# Remodelling a minibinder against a folate pathway kinase

The starting design is an 83-residue minibinder whose three helices meet the target mainly through the second. That target is 2-amino-4-hydroxy-6-hydroxymethyldihydropteridine pyrophosphokinase from Prolixibacter.

Target sequence: MLQVDILLGGNVGNTLEIFNKAKVQMVEKAGQIIQESSLYQTEAWGFDSDPFLNQVVTIETTLLPQGLLQKLFSIETYFGRERKGNGYSARTLDLDILFVEDQVMNEPTLIIPHPRMAERRFVLEPLNELYPNRIHPITGKTISQMVSECPDNSRVEKLS

Starting binder: MKKKLSKKEQIKELKKEYVEIMKEILKLLDKYYDDEEIFTEVFLAKKLLRFWFDAKFASIFNPKYDPEKLMKFVKKIIKKYEQ

In silico complex, binder last:
Amino acid sequence: MLQVDILLGGNVGNTLEIFNKAKVQMVEKAGQIIQESSLYQTEAWGFDSDPFLNQVVTIETTLLPQGLLQKLFSIETYFGRERKGNGYSARTLDLDILFVEDQVMNEPTLIIPHPRMAERRFVLEPLNELYPNRIHPITGKTISQMVSECPDNSRVEKLS
Amino acid sequence: MKKKLSKKEQIKELKKEYVEIMKEILKLLDKYYDDEEIFTEVFLAKKLLRFWFDAKFASIFNPKYDPEKLMKFVKKIIKKYEQ
């Protein structure tokens, strides 16, 4: 069994309902959810006028990372076809792998840990809620240290 | 330009390219939302573009990646369905 941390992302709107349904499909197709962060919202800035909603979950899976990507893609595609609002269905749900335990992978379709997490406060805040003392396997820094050093000053608001 | 762009400048240009191509993909997803087969293929292009972006970002710090195969596939899918 591998423990994998996954970031859920989408525009605010019906995104909470989509996150809940996506988590049901993750349990059916990929593995048991063993941890869930709070929901976090970022304010819209610049060219993107819609606020974002993010959540981190940890799953236990028997799938290898490439097989897990396949399952996550099928879930994203399913919810991507549920058209809402402005005809912009592709932002309904993103499922990104952040960590696979302490593994380091450098393949074109699978770079683990996620290469952009240290620059994204909306990733670090939910991770810090769950795992403040966890060590990033490349940098040797804790998640809490990565939060304090993060160059992203975007406002990220913890919900519920 | 003969001088190497700074990492900050490289990231800025990378983000610009990502946004431009993503906009094209999103137009196609909207156009074909009722066609499951085409929508799924264009959605794959969206995912491949995201993987390309992540690999390209990583290559700024460790240039042994060659993500341009992913961009080639993205552009092929876009061209197939843009008209």

Along binder helix 2, Phe43 and Leu44 rest on target Phe73, Lys46, Lys47 and Arg50 meet an acidic patch formed by target Glu76, Asp94 and Asp96, and Asp54 hydrogen-bonds to target His114. Helices 1 and 3 touch target loops.

Nothing here is measured: every structure and outcome comes from a computational prediction. Each trial makes replacements in the best binder so far, the incumbent, and is compared with it.

## Trial 1: L26Y/D30E

Q: In binder helix 1, Leu26 lies against target Tyr88 and Ala90, while Asp30 grazes target Arg83 and Gly87. What happens when both grow?

A: Predicted binding is essentially unchanged, and the incumbent stays. Tyr26 lies against target Phe47, Ala90 and Arg91, and Glu30 just reaches target Tyr88. The pair seems to exchange contacts of similar worth.

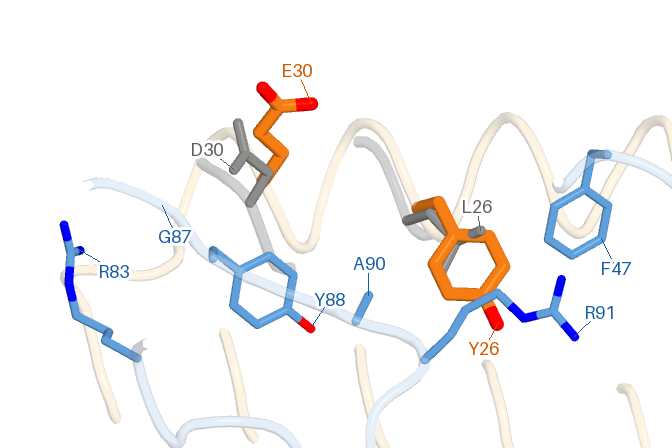
L26Y/D30E, with old side chains gray, new ones orange, and target residues including Phe47, Tyr88 and Ala90 blue. Only one of the repeated predictions is pictured each time, with dashes for its possible hydrogen bonds; the text follows the consensus of the predictions, so the two can differ.

## Trial 2: K15Q/F43P

Q: Binder Lys15 sits near the similarly charged target Arg116, and Phe43 covers target Phe73, Glu76 and Thr77. How do glutamine and proline fare?

A: Predicted binding is far weaker, and the binder cannot be placed reliably. Proline probably both removes aromatic packing and disrupts helix 2, outweighing any relief of charge repulsion.

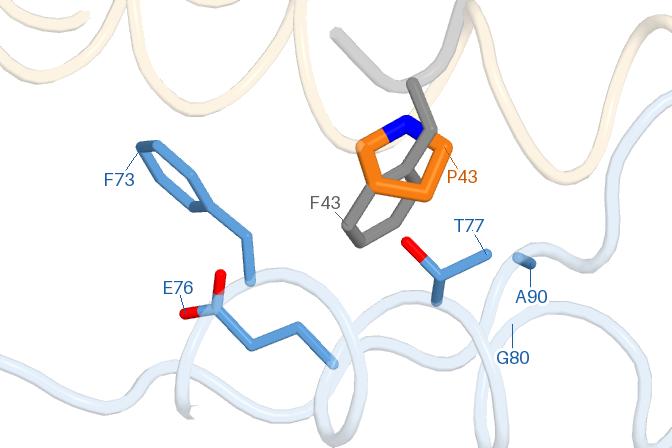
F43P beside target Phe73, Glu76 and Thr77.

## Trial 3: E36Q/D54P

Q: On binder helix 2, Glu36 leans on target Arg81, while Asp54 bonds to target His114 and touches Pro115. What if these acids become glutamine and proline?

A: The result is much weaker predicted binding, with no dependable bound arrangement. A lost hydrogen bond and a distorted helix are plausible causes.

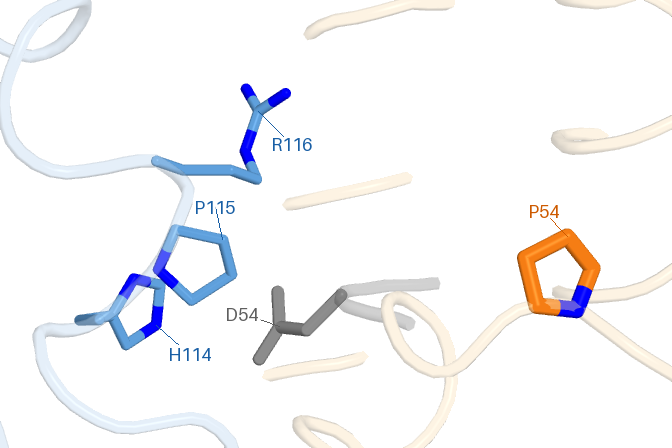
D54P overlaid on the earlier pose, near target His114, Pro115 and Arg116.

## Trial 4: E36Q/D54I

Q: Suppose the same glutamine is paired with isoleucine in place of binder Asp54, the partner of target His114. What follows?

A: Predicted binding is weaker than the incumbent's, and the docking is uncertain. The loss is smaller than with proline, which suggests that helix distortion was only part of the problem and that at least one of the acids matters.

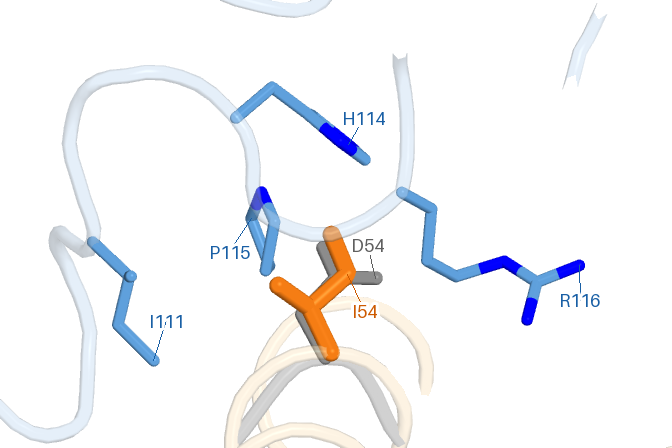
D54I superimposed on the earlier pose, with target Ile111, His114, Pro115 and Arg116.

## Trial 5: L29F/F43Y

Q: Binder Leu29 has no consistent partner, while Phe43 sits on the target helix bearing Phe73. What do a ring at 29 and a hydroxyl at 43 bring?

A: They weaken predicted binding. Tyr43 keeps the ring's contacts and bonds to the backbone of target Leu93, but binder Leu26 loses target Ala90 and binder Thr40 loses target Thr77. Accommodating the extra bulk may cost more than the bond returns.

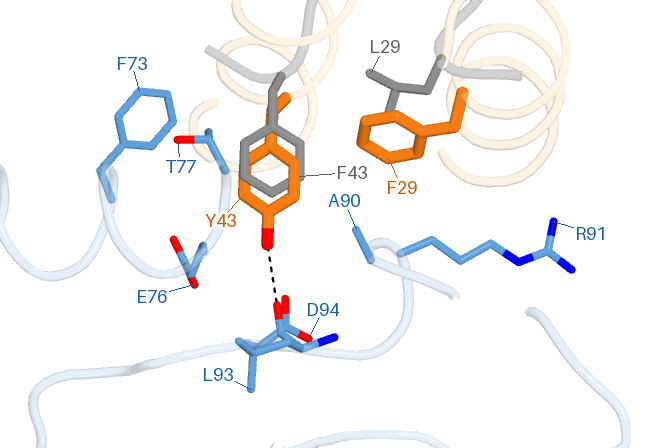
L29F/F43Y with target residues including Phe73, Glu76, Thr77 and Leu93.

## Trial 6: K47L/R50M

Q: Binder Lys47 pairs with target Glu76 and bonds to the backbone of target Leu95; Arg50 bridges target Asp94 and Asp96. How do hydrophobic replacements compare?

A: Predicted binding becomes far weaker, and no trustworthy pose emerges. Neither leucine nor methionine can form a salt bridge, so the target's acids would presumably be covered without compensating charges.

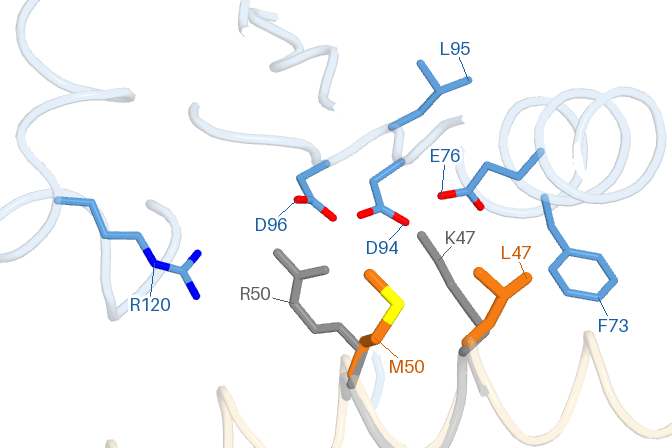
K47L/R50M laid onto the earlier pose, facing target Glu76, Asp94, Leu95 and Asp96.

## Trial 7: K15R/F51Y

Q: Binder Lys15 neighbours target Arg116, and Phe51 touches target Leu69 and Thr109. Do two conservative replacements make a difference?

A: Predicted binding holds about level, so the starting design remains the incumbent. Arg15 preserves the like-charge pairing, and Tyr51 keeps target Thr109 but loses Leu69. A new contact between binder Tyr18 and target Phe47 may compensate.

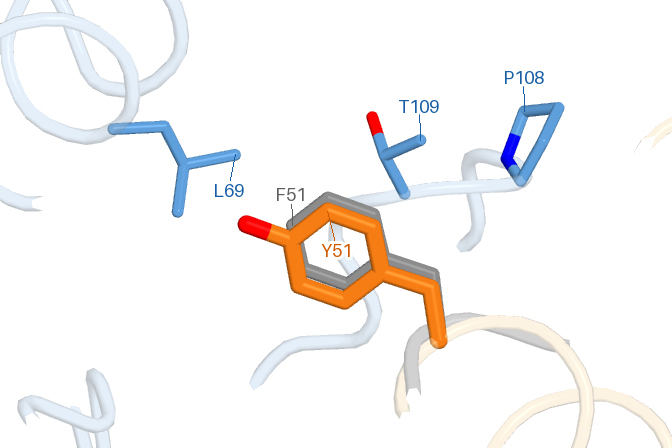
F51Y near target Leu69, Pro108 and Thr109.

## Trial 8: F57W/F61Y

Q: Toward the end of binder helix 2, Phe57 meets target Pro115, Arg116 and Glu119, while Phe61 has no lasting contact. What comes of rings that can donate hydrogen bonds?

A: Predicted binding is much stronger, and this design becomes the incumbent. Trp57 rests on target Arg116 and hydrogen-bonds to target Glu119, which Tyr61 only brushes. The indole plausibly suits this charged site by combining a broad face with a donor, although neither replacement is tested alone.

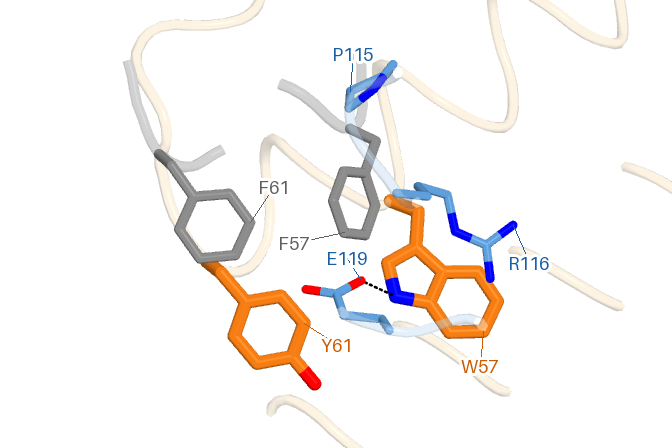
F57W/F61Y beside target Pro115, Arg116 and Glu119.

## Trial 9: Y18H/R50N

Q: In the new incumbent, Tyr18 contacts target Trp45 and Phe47, and Arg50 still pairs with target Asp94 and Asp96. What is the effect of smaller polar residues?

A: Weaker predicted binding follows. Neither His18 nor Asn50 maintains contact with the target, so lost aromatic packing, lost salt bridges or both could be responsible.

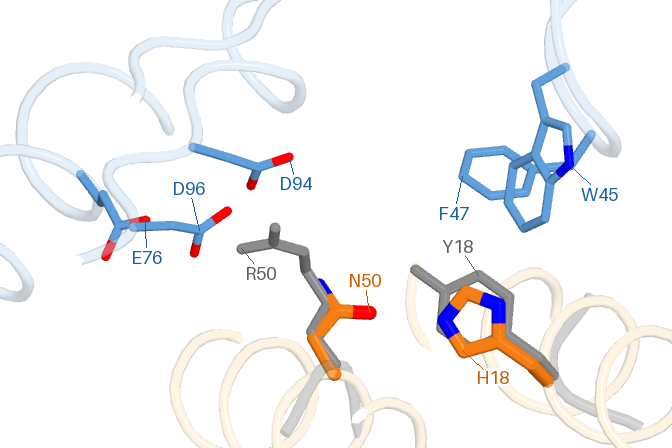
Y18H/R50N with target Trp45, Phe47, Asp94 and Asp96.

## Trial 10: Y33F/K64N

Q: Both positions lie in binder loops. Tyr33 rests on target Arg81 and hydrogen-bonds to it through backbone and side chain; Lys64 has no regular partner. What if the hydroxyl and the charge go?

A: Predicted binding is stronger, and both replacements carry forward. Phe33 keeps the backbone bond and lies against target Arg81 and Arg83, while binder Asp30 gains a salt bridge to that Arg83. The backbone of Asn64 bonds to target Asn106. Either loop, or both, may be seating better.

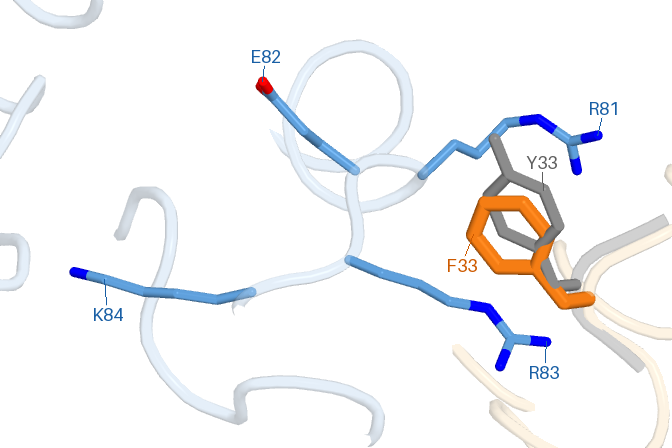
Y33F alongside target Arg81, Glu82, Arg83 and Lys84.

## Trial 11: K2S/L70I

Q: Binder Lys2 does not steadily engage the target, and Leu70 in helix 3 touches target Pro108. How do serine and isoleucine perform?

A: This pair gives weaker predicted binding. Ser2 remains unengaged and Ile70 still touches target Pro108, so the contacts do not explain the loss.

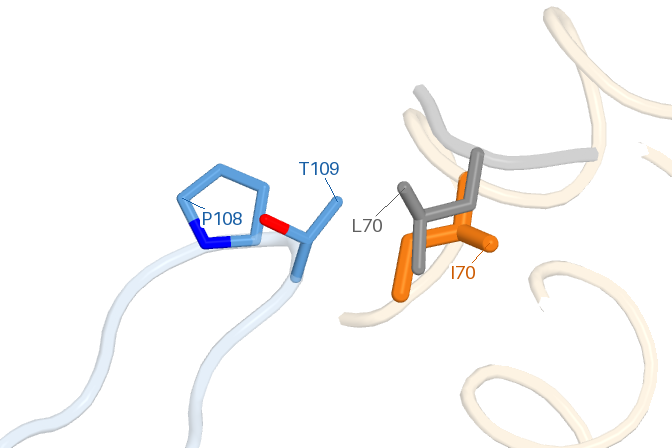
L70I next to target Pro108 and Thr109.

## Trial 12: L29Y/F43V

Q: Binder Leu29 now rests on target Tyr88, and Phe43 spans target Phe73, Glu76, Thr77 and Gly80. What happens if the first grows and the second shrinks?

A: Predicted binding weakens sharply. Val43 reaches only target Phe73, Tyr29 merely skims target Gly80, and binder Asp30 loses its salt bridge. Valine is probably too small to cover the target helix, though the replacement at 29 may share the blame.

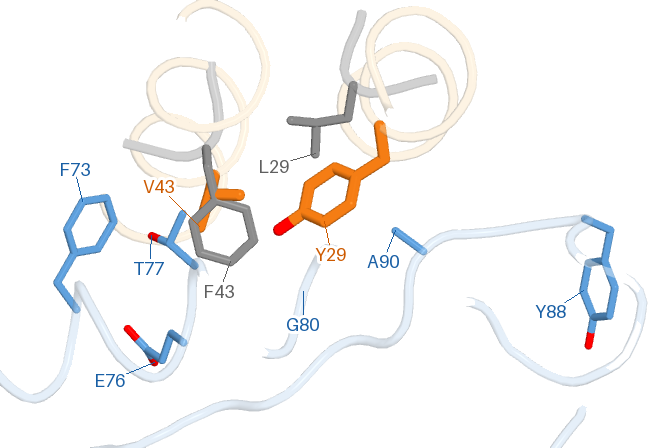
L29Y/F43V with target residues including Phe73, Gly80 and Tyr88.

## Trial 13: F51Q/L70I

Q: Binder Phe51 lies on target Leu69 and Thr109, and Leu70 on target Pro108. What does glutamine at 51 do alongside isoleucine at 70?

A: Binding is predicted to be weaker. Gln51 trades the ring's packing for a bond to the backbone of target Thr109, while Ile70 keeps its partner. Because L70I also features in trial 11, the glutamine cannot be singled out.

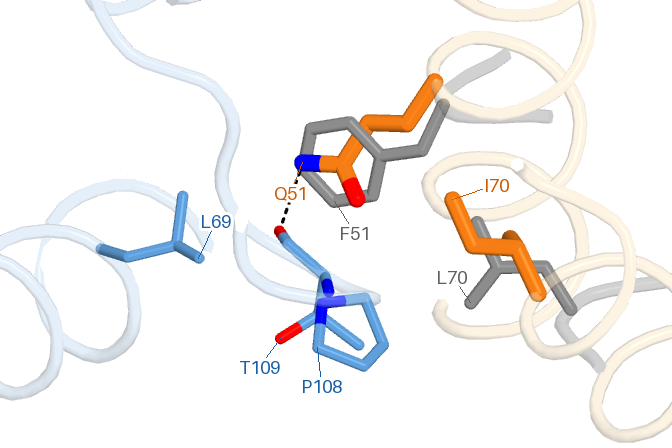
F51Q/L70I around target Leu69, Pro108 and Thr109.

## Trial 14: V19S/F51Q

Q: Binder Val19 in helix 1 touches target Phe47. What if it becomes serine while Phe51, against target Leu69 and Thr109, becomes glutamine?

A: Again predicted binding is weaker. Ser19 loses its hold, and Gln51 makes the same backbone bond. Despite new contacts elsewhere, polar groups appear to be poor substitutes for this hydrophobic packing.

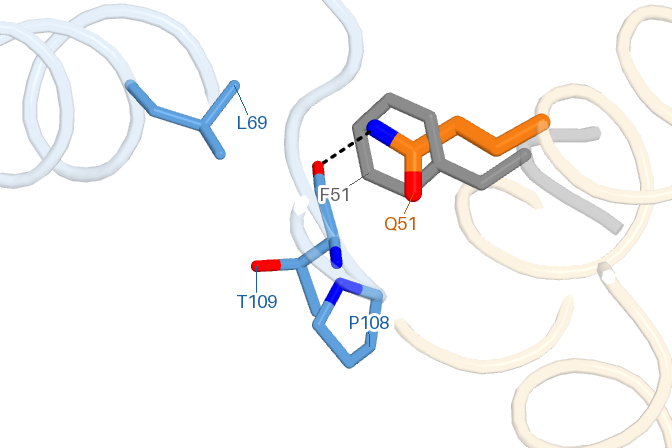
F51Q facing target Leu69, Pro108 and Thr109.

## Trial 15: D54W/Y65I

Q: Binder Asp54 now bonds to target His114 and forms salt bridges with target Arg116 and Arg120. In a binder loop, Tyr65 contacts target Asn106 and Ile111. How do tryptophan and isoleucine fare?

A: Predicted binding is far weaker, with no reliable placement. Like proline and isoleucine, tryptophan lacks the carboxylate that this basic site seems to favor, though losing the Tyr65 ring may also contribute.

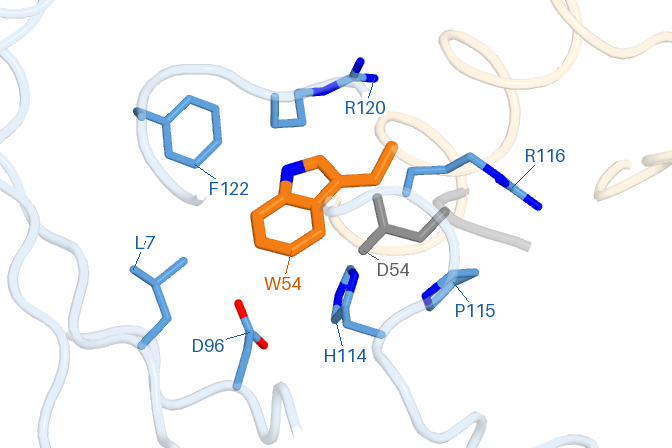
D54W among target residues including His114, Arg116 and Arg120.

## What the target wants

The best design overall is the incumbent from trial 10, Y33F/F57W/F61Y/K64N, with much stronger predicted binding than the start.

Final binder: MKKKLSKKEQIKELKKEYVEIMKEILKLLDKYFDDEEIFTEVFLAKKLLRFWFDAKWASIYNPNYDPEKLMKFVKKIIKKYEQ

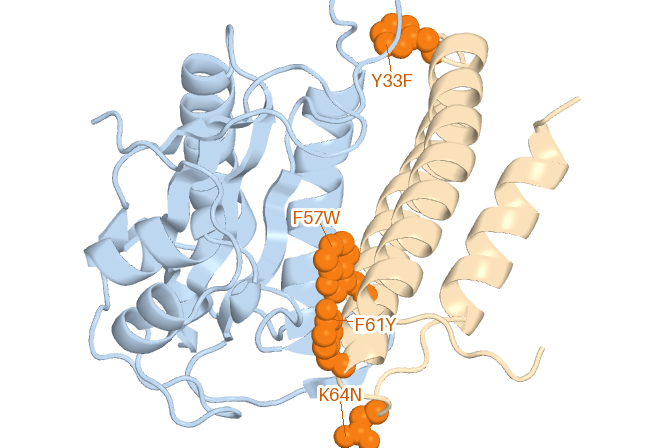
The final complex, with the target pale blue, the binder pale orange and side chains that differ from the start as orange spheres.

The predictions favor a binder helix 2 with complementary charges: Lys47 and Arg50 for target Glu76, Asp94 and Asp96, and Asp54 for target His114, Arg116 and Arg120. Around these they favor hydrophobic packing from binder Phe43 and Phe51, supported by Val19, Leu29 and Leu70.

The predicted gains come at the edges, from binder Trp57, which bonds to target Glu119, together with Tyr61, and from Phe33 together with Asn64 in the loops. The predictions disfavor proline in helix 2, removal of the central charges, and exchanging well-seated hydrophobic residues for smaller or more polar ones, even when a hydrogen bond is gained. Since every trial pairs replacements, these preferences at single positions remain inferences.